# Design review: an antibody Fv against an AlpA family phage regulatory protein

The surface covered by the binder had two distinct parts. Helices presented positively charged lysine and arginine side chains, while neighbouring loops and strands offered prolines, glutamines and hydrophobic groups. The target was an AlpA family phage regulatory protein from Alphaproteobacteria, and the binder was an antibody Fv with a heavy chain (HC) and a light chain (LC).

Target sequence: MSTTNLNISVIEKRMFKETEAASYAGLPVKHFKIACPVQPIQLRQGVLLWDKRDLDLWIDDVKTGTQATTHDAILARL

Starting design: VH: EVQLQESGAELMKPGASVKISCKATGYTFTDYWMEWIKQRPGHSLEWIGEIDPEDGEPYYNEKVKGKVTFTADASSNTAYMQLSSLTSEDSAVYYCARGGSAFEYWGQGTTLTVSS VL: DIELTQSPATLSVTPGDSVSLSCRASQSNTNFAHWYQQKSHESPRLLIKYTSALESGIPSRFSGSGSGTDFTLSINSVETEDFGVYFCQQYYNMRYTFGGGTKLDIK

Here is the predicted structure of the unmutated complex.
């Protein structure tokens, strides 16, 4: 009987495309598009990425209510 | 290729009702809100509201409350806007647009003329 | 509700001039400005989203900037195909708002 050892090296993703950013925030993409106030980084014309740290700051602000108007709009549509 | 195809121009009398359609192709219809925008001649764009085609839930600009009704048919990938009790103030071009932070895709516009 | 005031209402220029179009929000907020071009008898065309991100296929002579209440669309060396009306837009408090537009006209 053999035991399999699994070594996994995971590199945490820092930059998200829109679908990944929405999933990270726990939102359907169509709600994320309306609700997220985070300025994406333009890698090149037509390519936008969201920084995980910026998303984390936004989520923290939602938890404390500092962006309540946008937060309430998101919640009302979920 | 994303396309929004609106129904043709309408000439209507005051007091009538009209239903404008917007057929979506080239994307998953239920993944995006459908937006409706009014533009009277010589005026700016006016957002009238939106509908989530996934559950049929509409949201209206307060300024058009009672004037418009949004519906969506996911089986035909078509959104509808009905305007009731038409007046000359309803004469405008009506656009549908695919929702998001900004509107990347627009219908060609439906010209509605309400003649007295 | 938020209002977007665009100025000037009309701007007459000669091809080759560089211009800046202003959009001012009635309240300071963290939301972006999006910019559209509308030519005569056409649907609006998205130029810039998220205040400064150029859409695919839009010439690099267009640029956007701003924050808070003040947003600017700049066109470096206007070309004849650029004449038309320009609108800014924000999403705020569960609604989309468009500015009144700036008509870019040939001198």
């Amino acid at each position: 009987m053999s035991t399999t050892n699994l070594n996994i090296s995971v590199i945490e993703k820092r930059m998200f495309k829109e679908t990944e950013a929405a999933s990270y925030a726990g939102l359907p993409v169509k709600h994320f598009k309306i609700a997220c106030p985070v300025q994406p980084i333009q890698l090149r014309q037509g390519v936008l990425l969201w920084d995980k740290r910026d998303l984390d700051l936004w989520i923290d602000d939602v938890k404390t209510g500092t962006q309540a108007t946008t937060h309430d709009a998101i919640l009302a549509r979920l | 290729e994303v396309q929004l195809q609106e129904s043709g121009a309408e000439l209507m009398k005051p007091g009538a009702s009209v239903k404008i359609s917007c057929k979506a192709t080239g994307y998953t219809f239920t993944d995006y809100w459908m937006e409706w925008i009014k533009q009277r001649p010589g005026h700016s764009l006016e957002w009238i509201g939106e509908i989530d085609p996934e559950d049929g839930e509409p949201y209206y600009n307060e300024k058009v409350k009672g004037k418009v009704t949004f519906t969506a048919d996911a089986s035909s990938n078509t959104a509808y806007m009905q305007l009731s009790s038409l007046t000359s103030e309803d004469s405008a071009v009506y656009y549908c647009a695919r929702g998001g932070s900004a509107f990347e895709y627009w219908g060609q516009g439906t010209t509605l003329t309400v003649s007295s | 509700d938020i209002e977007l005031t665009q100025s000037p209402a009309t701007l007459s220029v000669t091809p080759g001039d560089s211009v800046s179009l202003s959009c001012r929000a009635s309240q300071s907020n963290t939301n972006f400005a999006h910019w559209y071009q509308q030519k005569s008898h056409e649907s609006p065309r998205l130029l810039i989203k998220y205040t400064s991100a150029l859409e695919s296929g839009i010439p690099s002579r267009f640029s956007g900037s701003g924050s808070g209440t003040d947003f600017t669309l700049s066109i470096n060396s206007v070309e004849t195909e650029d004449f038309g009306v320009y609108f800014c837009q924000q999403y705020y408090n569960m609604r989309y708002t468009f500015g009144g537009g700036t008509k870019l006209d040939i001198k």

Numbering ran sequentially along each chain, with no antibody scheme applied. Initially, HC loops faced target Lys30, Lys33 and Arg77, while the LC covered much of the stretch from target Pro37 to Trp50.

Every structure and binding outcome here came from computation, with nothing tested at the bench. In each round, a script edited the parent sequence, meaning the best design up to that point.

## 1. HC p.Asp31Trp

HC Asp31, in CDR-H1, only grazed target Lys30. Replacing it with tryptophan was predicted to diminish binding, and the edit was dropped. The variant could not be placed reliably, leaving its contacts unknown. Even a marginal aspartate may have offered useful attraction to the lysine, or the indole may have been hard to accommodate.

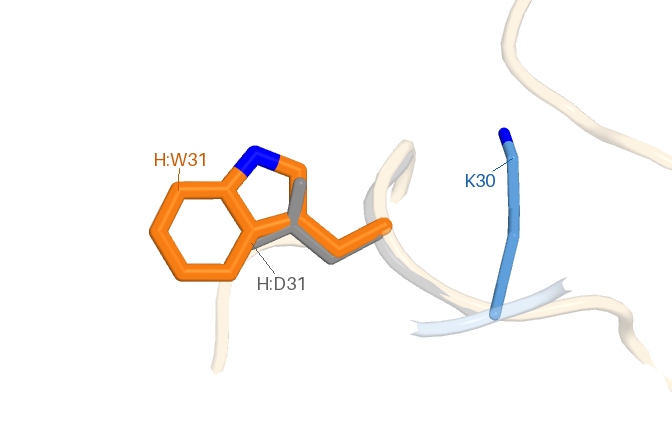
HC p.Asp31Trp overlaid on the parent's pose, with the old side chain gray, the new one orange and target Lys30 blue. In every panel, a dashed line is a polar contact in that particular model; the discussion ignores those that don't recur across predictions.

## 2. HC p.Trp33Phe

This edit shrank the CDR-H1 aromatic that rested against target Lys30, Ile34 and Arg77. It was predicted to boost binding and entered the parent sequence. Phenylalanine kept the contacts with target Lys30 and Ile34, reached His31 and no longer met Arg77. The smaller ring probably fitted more comfortably against the helix.

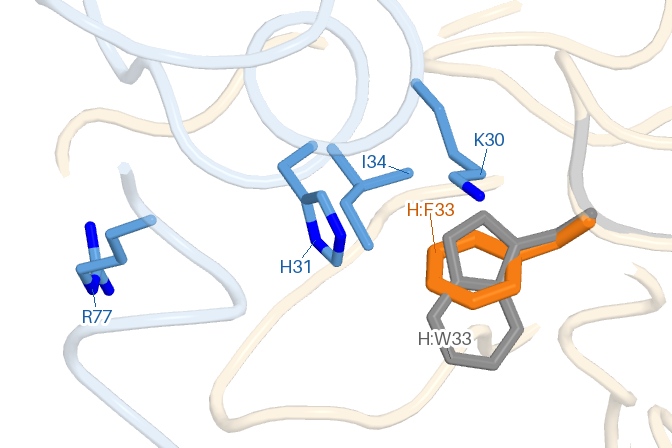
HC p.Trp33Phe with target Lys30, His31, Ile34 and Arg77.

## 3. LC p.Phe32Leu

In CDR-L1, LC Phe32 lay across target Pro37, Val38 and Gln39. Leucine in its place was predicted to diminish binding, so phenylalanine stayed. No dependable model of the complex emerged. A branched side chain plausibly covered this loop less well than a flat ring, a shape that often pairs well with proline.

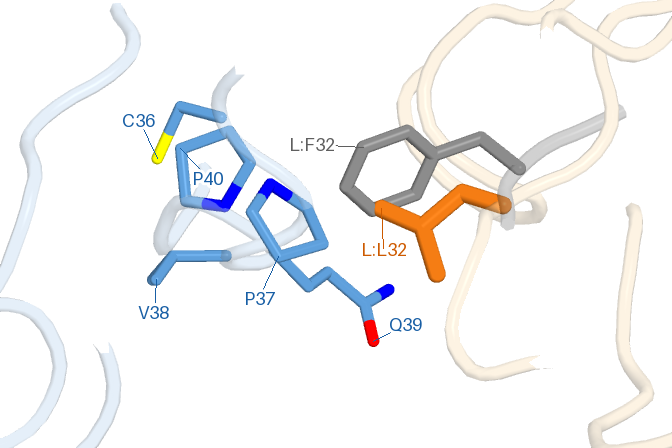
LC p.Phe32Leu beside the target loop from Cys36 to Pro40.

## 4. LC p.Tyr50Asp and LC p.Leu54Thr

Both edits fell in CDR-L2. LC Tyr50 had a backbone hydrogen bond with target Gln39 and leaned on Pro40, Leu48 and Trp50, while LC Leu54 touched target Gln45. Together, the edits were predicted to diminish binding sharply and were discarded. The variant's position was uncertain. Putting a carboxylate against a hydrophobic patch was a likely cost, although neither edit was tested alone.

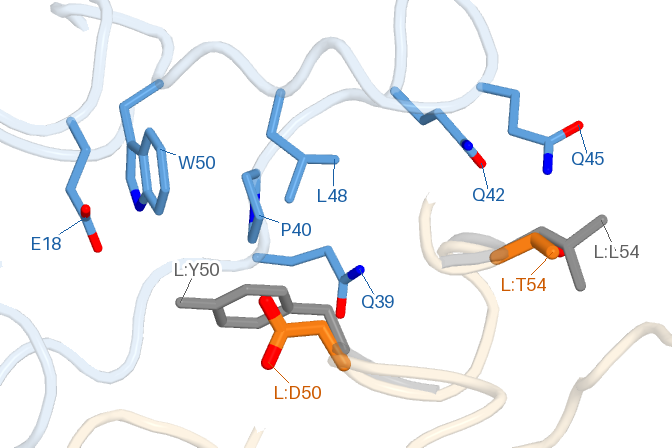
LC p.Tyr50Asp and LC p.Leu54Thr overlaid on the parent's pose, near target Gln39, Pro40, Gln45, Leu48 and Trp50.

## 5. HC p.Asp31Gln and LC p.Ser56Gln

Glutamine replaced two peripheral residues: HC Asp31, near target Lys30, and LC Ser56 of CDR-L2, which brushed target Gln45 and Gly46. The pair was predicted to diminish binding, leaving the parent sequence unchanged. New contacts could not be assigned with confidence. Loss of negative charge at HC position 31 would also fit round 1, but the LC edit may have contributed.

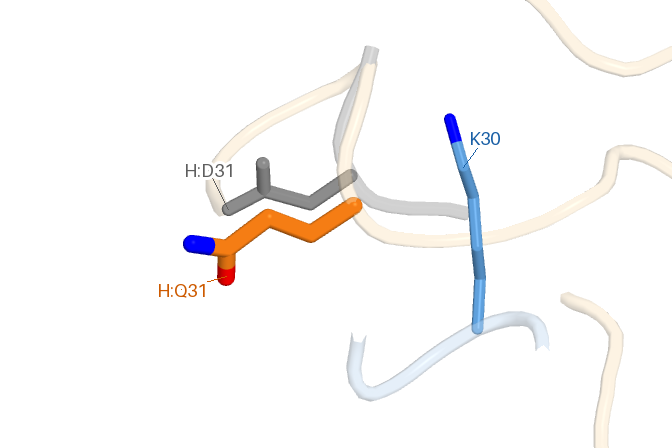
HC p.Asp31Gln beside target Lys30.

## 6. HC p.Asp52Gln

HC Asp52, in CDR-H2, sat against target Lys30 and formed a salt bridge with it. Glutamine here was predicted to diminish binding greatly and was not kept. Although the modelling settled on no trustworthy arrangement, the result suggested that a longer, neutral amide could not stand in for the short carboxylate.

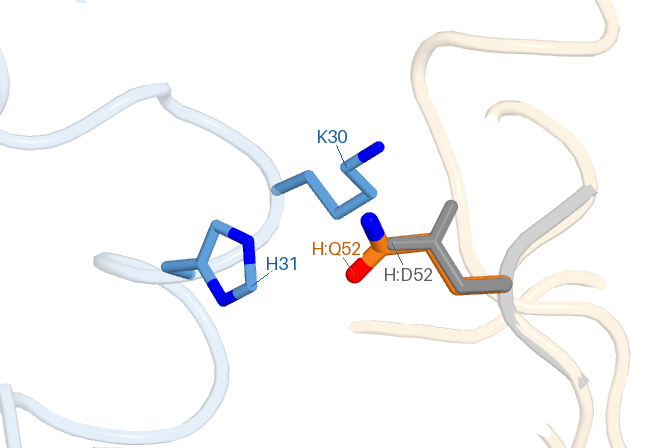
HC p.Asp52Gln superimposed on the parent's pose, with target Lys30 and His31.

## 7. HC p.Tyr32Asp

The ring of HC Tyr32, in CDR-H1, lay against target Lys33. Exchanging it for aspartate was predicted to boost binding, and the variant became the parent sequence. HC Asp32 formed a salt bridge with the same lysine. Pairing with its charged tip was apparently worth more here than aromatic packing.

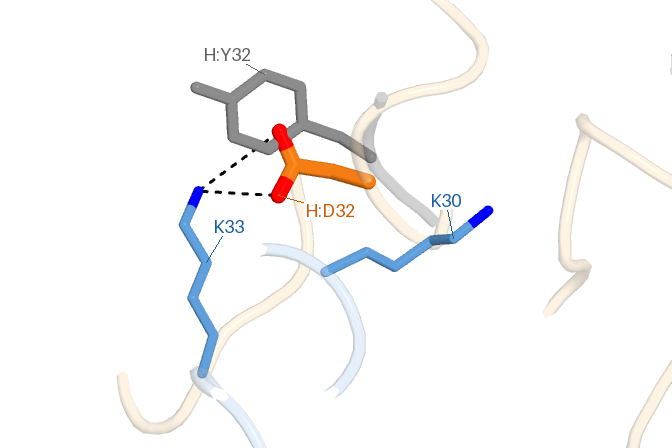
HC p.Tyr32Asp with target Lys30 and Lys33.

## 8. LC p.Ser56Asn

LC Ser56, at the fringe of target Gln45 and Gly46, became asparagine. Predicted binding was essentially unchanged, and serine was retained. Asparagine skimmed the same residues just as lightly, so this exchange of small polar groups probably had little to gain or lose.

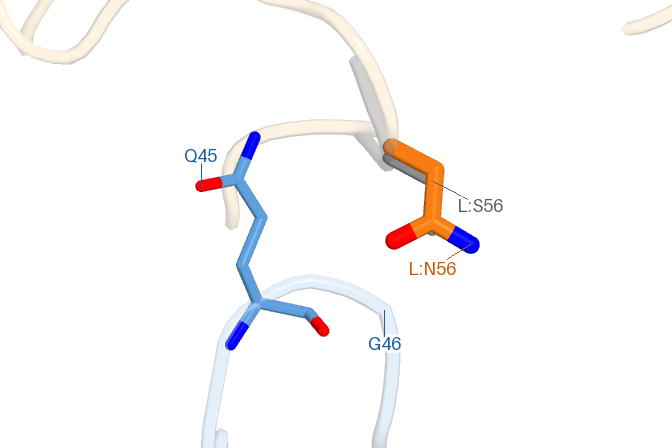
LC p.Ser56Asn near target Gln45 and Gly46.

## 9. HC p.Phe33Trp and LC p.Tyr50Lys

Tryptophan returned in place of HC Phe33, which contacted target Lys30, His31 and Ile34. Lysine replaced LC Tyr50, which engaged target Gln39, Pro40 and Leu48. This combination was predicted to diminish binding severely and was set aside.

There was no reliable structure to inspect. The HC edit undid the gain of round 2, and the LC edit, as in round 4, put a charge where a ring had met nonpolar surface. Either could have contributed.

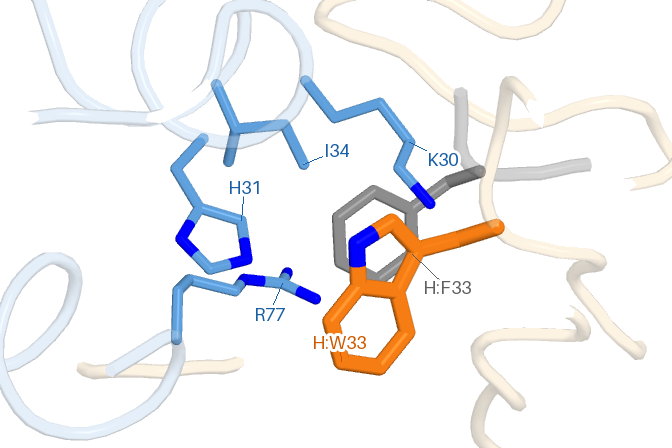
HC p.Phe33Trp with target Lys30, His31, Ile34 and Arg77.

## 10. HC p.Asp32Tyr and LC p.Leu54Met

HC Asp32, salt-bridged to target Lys33, reverted to tyrosine. Methionine replaced LC Leu54, which touched target Gln45 and had a backbone hydrogen bond with Gln42. The edits were predicted to diminish binding by a wide margin, and neither was carried forward.

HC Tyr32 lay against target Lys33 and hydrogen-bonded to it, without the charge pair. LC Met54 still touched target Gln45 but lacked the bond to Gln42. These losses apparently outweighed added packing of LC Tyr50 on target Gln39 and LC Asn93 on target Thr70, though each edit's share was unknown.

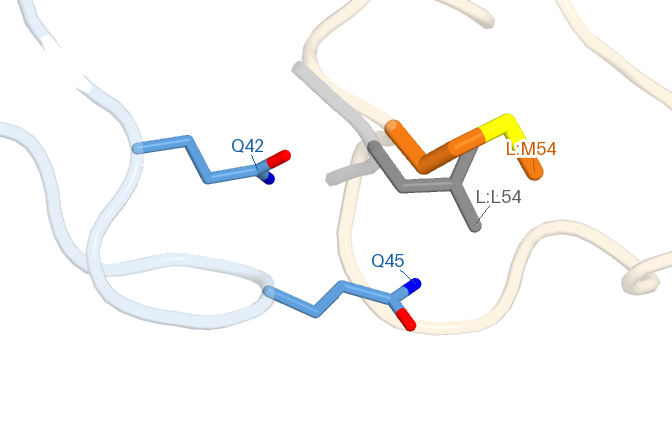
LC p.Leu54Met with target Gln42 and Gln45.

## 11. HC p.Ser101Gln

In CDR-H3, HC Ser101 shared a backbone-to-backbone hydrogen bond with target Lys33. Glutamine left predicted binding about level, so the parent sequence stood. The new residue hydrogen-bonded to the backbone of target Lys33 and Ile34. Elsewhere, LC Phe32 gained contact with target Val38, LC Ala53 traded target Gln42 for Leu48, and HC Phe33 lost target Ile34. The gains and losses may have cancelled.

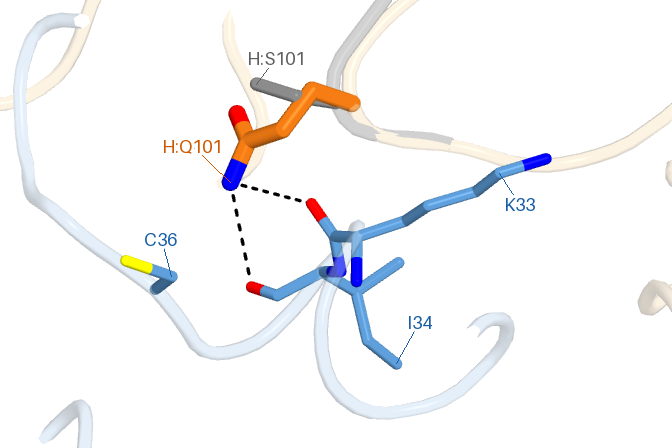
HC p.Ser101Gln with target Lys33, Ile34 and Cys36.

## 12. HC p.Ser101Leu and LC p.Asn93Arg

HC Ser101, with its backbone bond to target Lys33, became leucine, while LC Asn93 of CDR-L3, which touched target Thr69, became arginine. The pair was predicted to boost binding, and both edits joined the parent sequence.

HC Leu101 nestled against target Lys33, whereas LC Arg93 found no consistent partner. HC Arg98 no longer sat close to the like-charged target Lys33. LC Phe32 and Ala53 gained packing on target Val38 and Leu48, respectively, while HC Phe33 and Asp52 lost theirs on target Ile34 and Lys30. Covering the lysine's hydrocarbon stem and easing repulsion were plausible benefits, but neither edit could be credited alone.

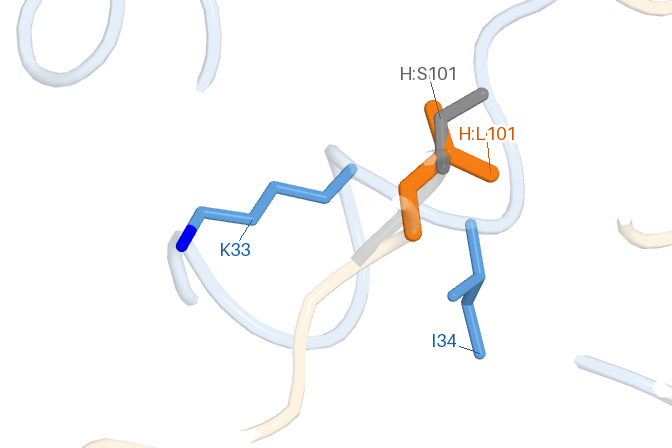
HC p.Ser101Leu with target Lys33 and Ile34.

## 13. HC p.Asp32Asn and LC p.Phe32Tyr

One edit neutralized HC Asp32, the salt-bridge partner of target Lys33. The other added a hydroxyl to LC Phe32, which covered target Pro37, Val38 and Gln39. They were predicted to diminish binding steeply and were dropped. With no convincing placement of the variant, the cause remained open. Losing the charge pair would fit round 7, and the hydroxyl might also have crowded the target loop.

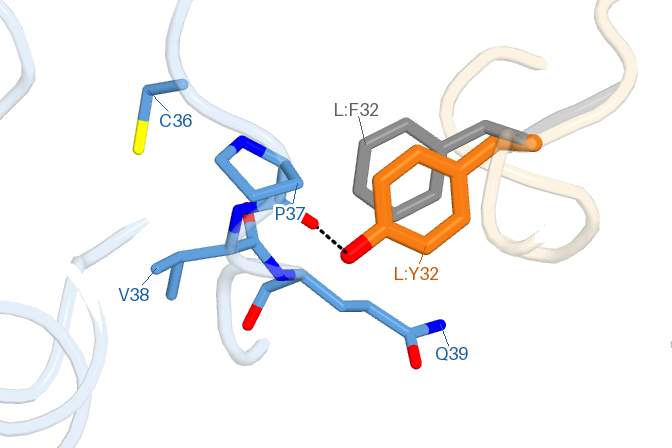
LC p.Phe32Tyr with target Cys36, Pro37, Val38 and Gln39.

## 14. LC p.Phe32Leu

The edit from round 3 recurred in the updated parent sequence, where LC Phe32 still spanned target Pro37, Val38 and Gln39. Again it was predicted to diminish binding and was not retained. Leucine reached only target Gln39. HC Phe33 regained target Ile34, but HC Leu101 lost target Lys33. The reduced coverage supported the idea that this loop favored the broader phenyl ring.

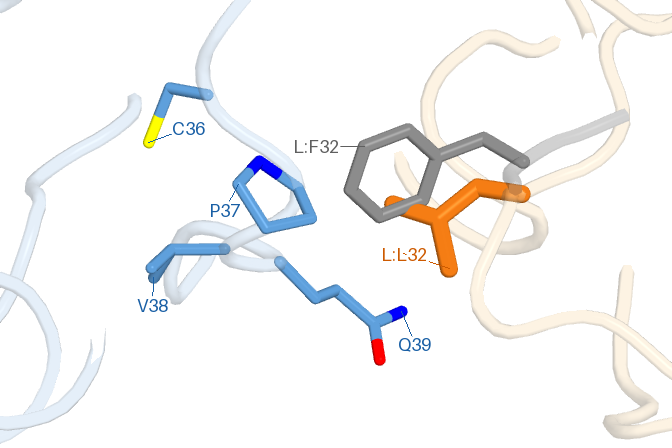
LC p.Phe32Leu beside the target loop from Cys36 to Gln39.

## 15. HC p.Phe33Asp and HC p.Asp52Leu

Aspartate replaced HC Phe33, which rested on target Lys30 and His31, and leucine replaced HC Asp52, which was salt-bridged to target Lys30. These edits were predicted to diminish binding heavily, and the parent sequence was kept. The resulting geometry was too uncertain to interpret. Both an aromatic contact and an established charge pair were removed, and the relocated acid presumably could not compensate.

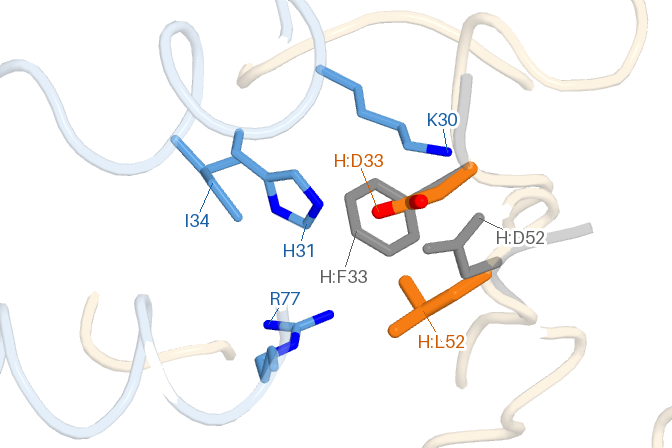
HC p.Phe33Asp and HC p.Asp52Leu overlaid on the parent's pose, with target Lys30, His31, Ile34 and Arg77.

## The best design and what the predictions favored

The best design came from round 12 and carried HC p.Tyr32Asp, HC p.Trp33Phe, HC p.Ser101Leu and LC p.Asn93Arg. Together, these were predicted to boost binding greatly over the start, although confidence in the modelled interface was only moderate.

Final design: VH: EVQLQESGAELMKPGASVKISCKATGYTFTDDFMEWIKQRPGHSLEWIGEIDPEDGEPYYNEKVKGKVTFTADASSNTAYMQLSSLTSEDSAVYYCARGGLAFEYWGQGTTLTVSS VL: DIELTQSPATLSVTPGDSVSLSCRASQSNTNFAHWYQQKSHESPRLLIKYTSALESGIPSRFSGSGSGTDFTLSINSVETEDFGVYFCQQYYRMRYTFGGGTKLDIK

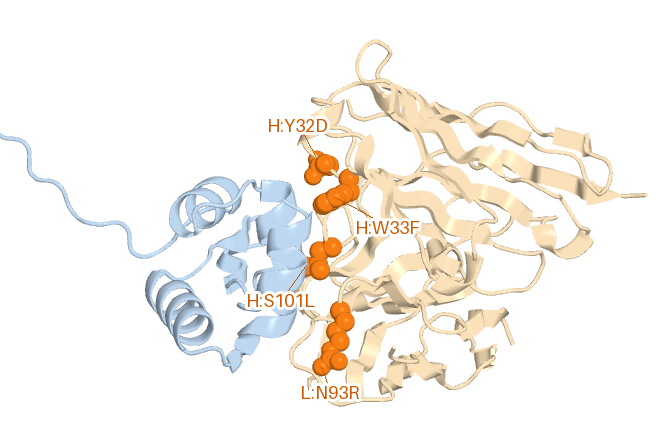
The final complex, with the target pale blue, the binder pale orange and side chains that differ from the start as orange spheres.

On the target's helices, the predictions favored acids facing basic residues: HC Asp32 for target Lys33, and HC Asp52 for target Lys30. HC Glu54 and Glu50 also paired with target Lys30 and Arg77, respectively, but were never edited. Phenylalanine was preferred to tryptophan at HC position 33. HC Leu101 added nonpolar contact with target Lys33, though it was tested only alongside LC Arg93.

Across the target's loops and strands, the predictions favored keeping aromatic cover, with LC Phe32 over target Pro37 to Gln39 and LC Tyr50 over target Pro40, Leu48 and Trp50. Changes to avoid were removing the acids at HC positions 31, 32 and 52, shrinking LC Phe32 to leucine and, on the evidence of paired edits only, placing either charge at LC position 50.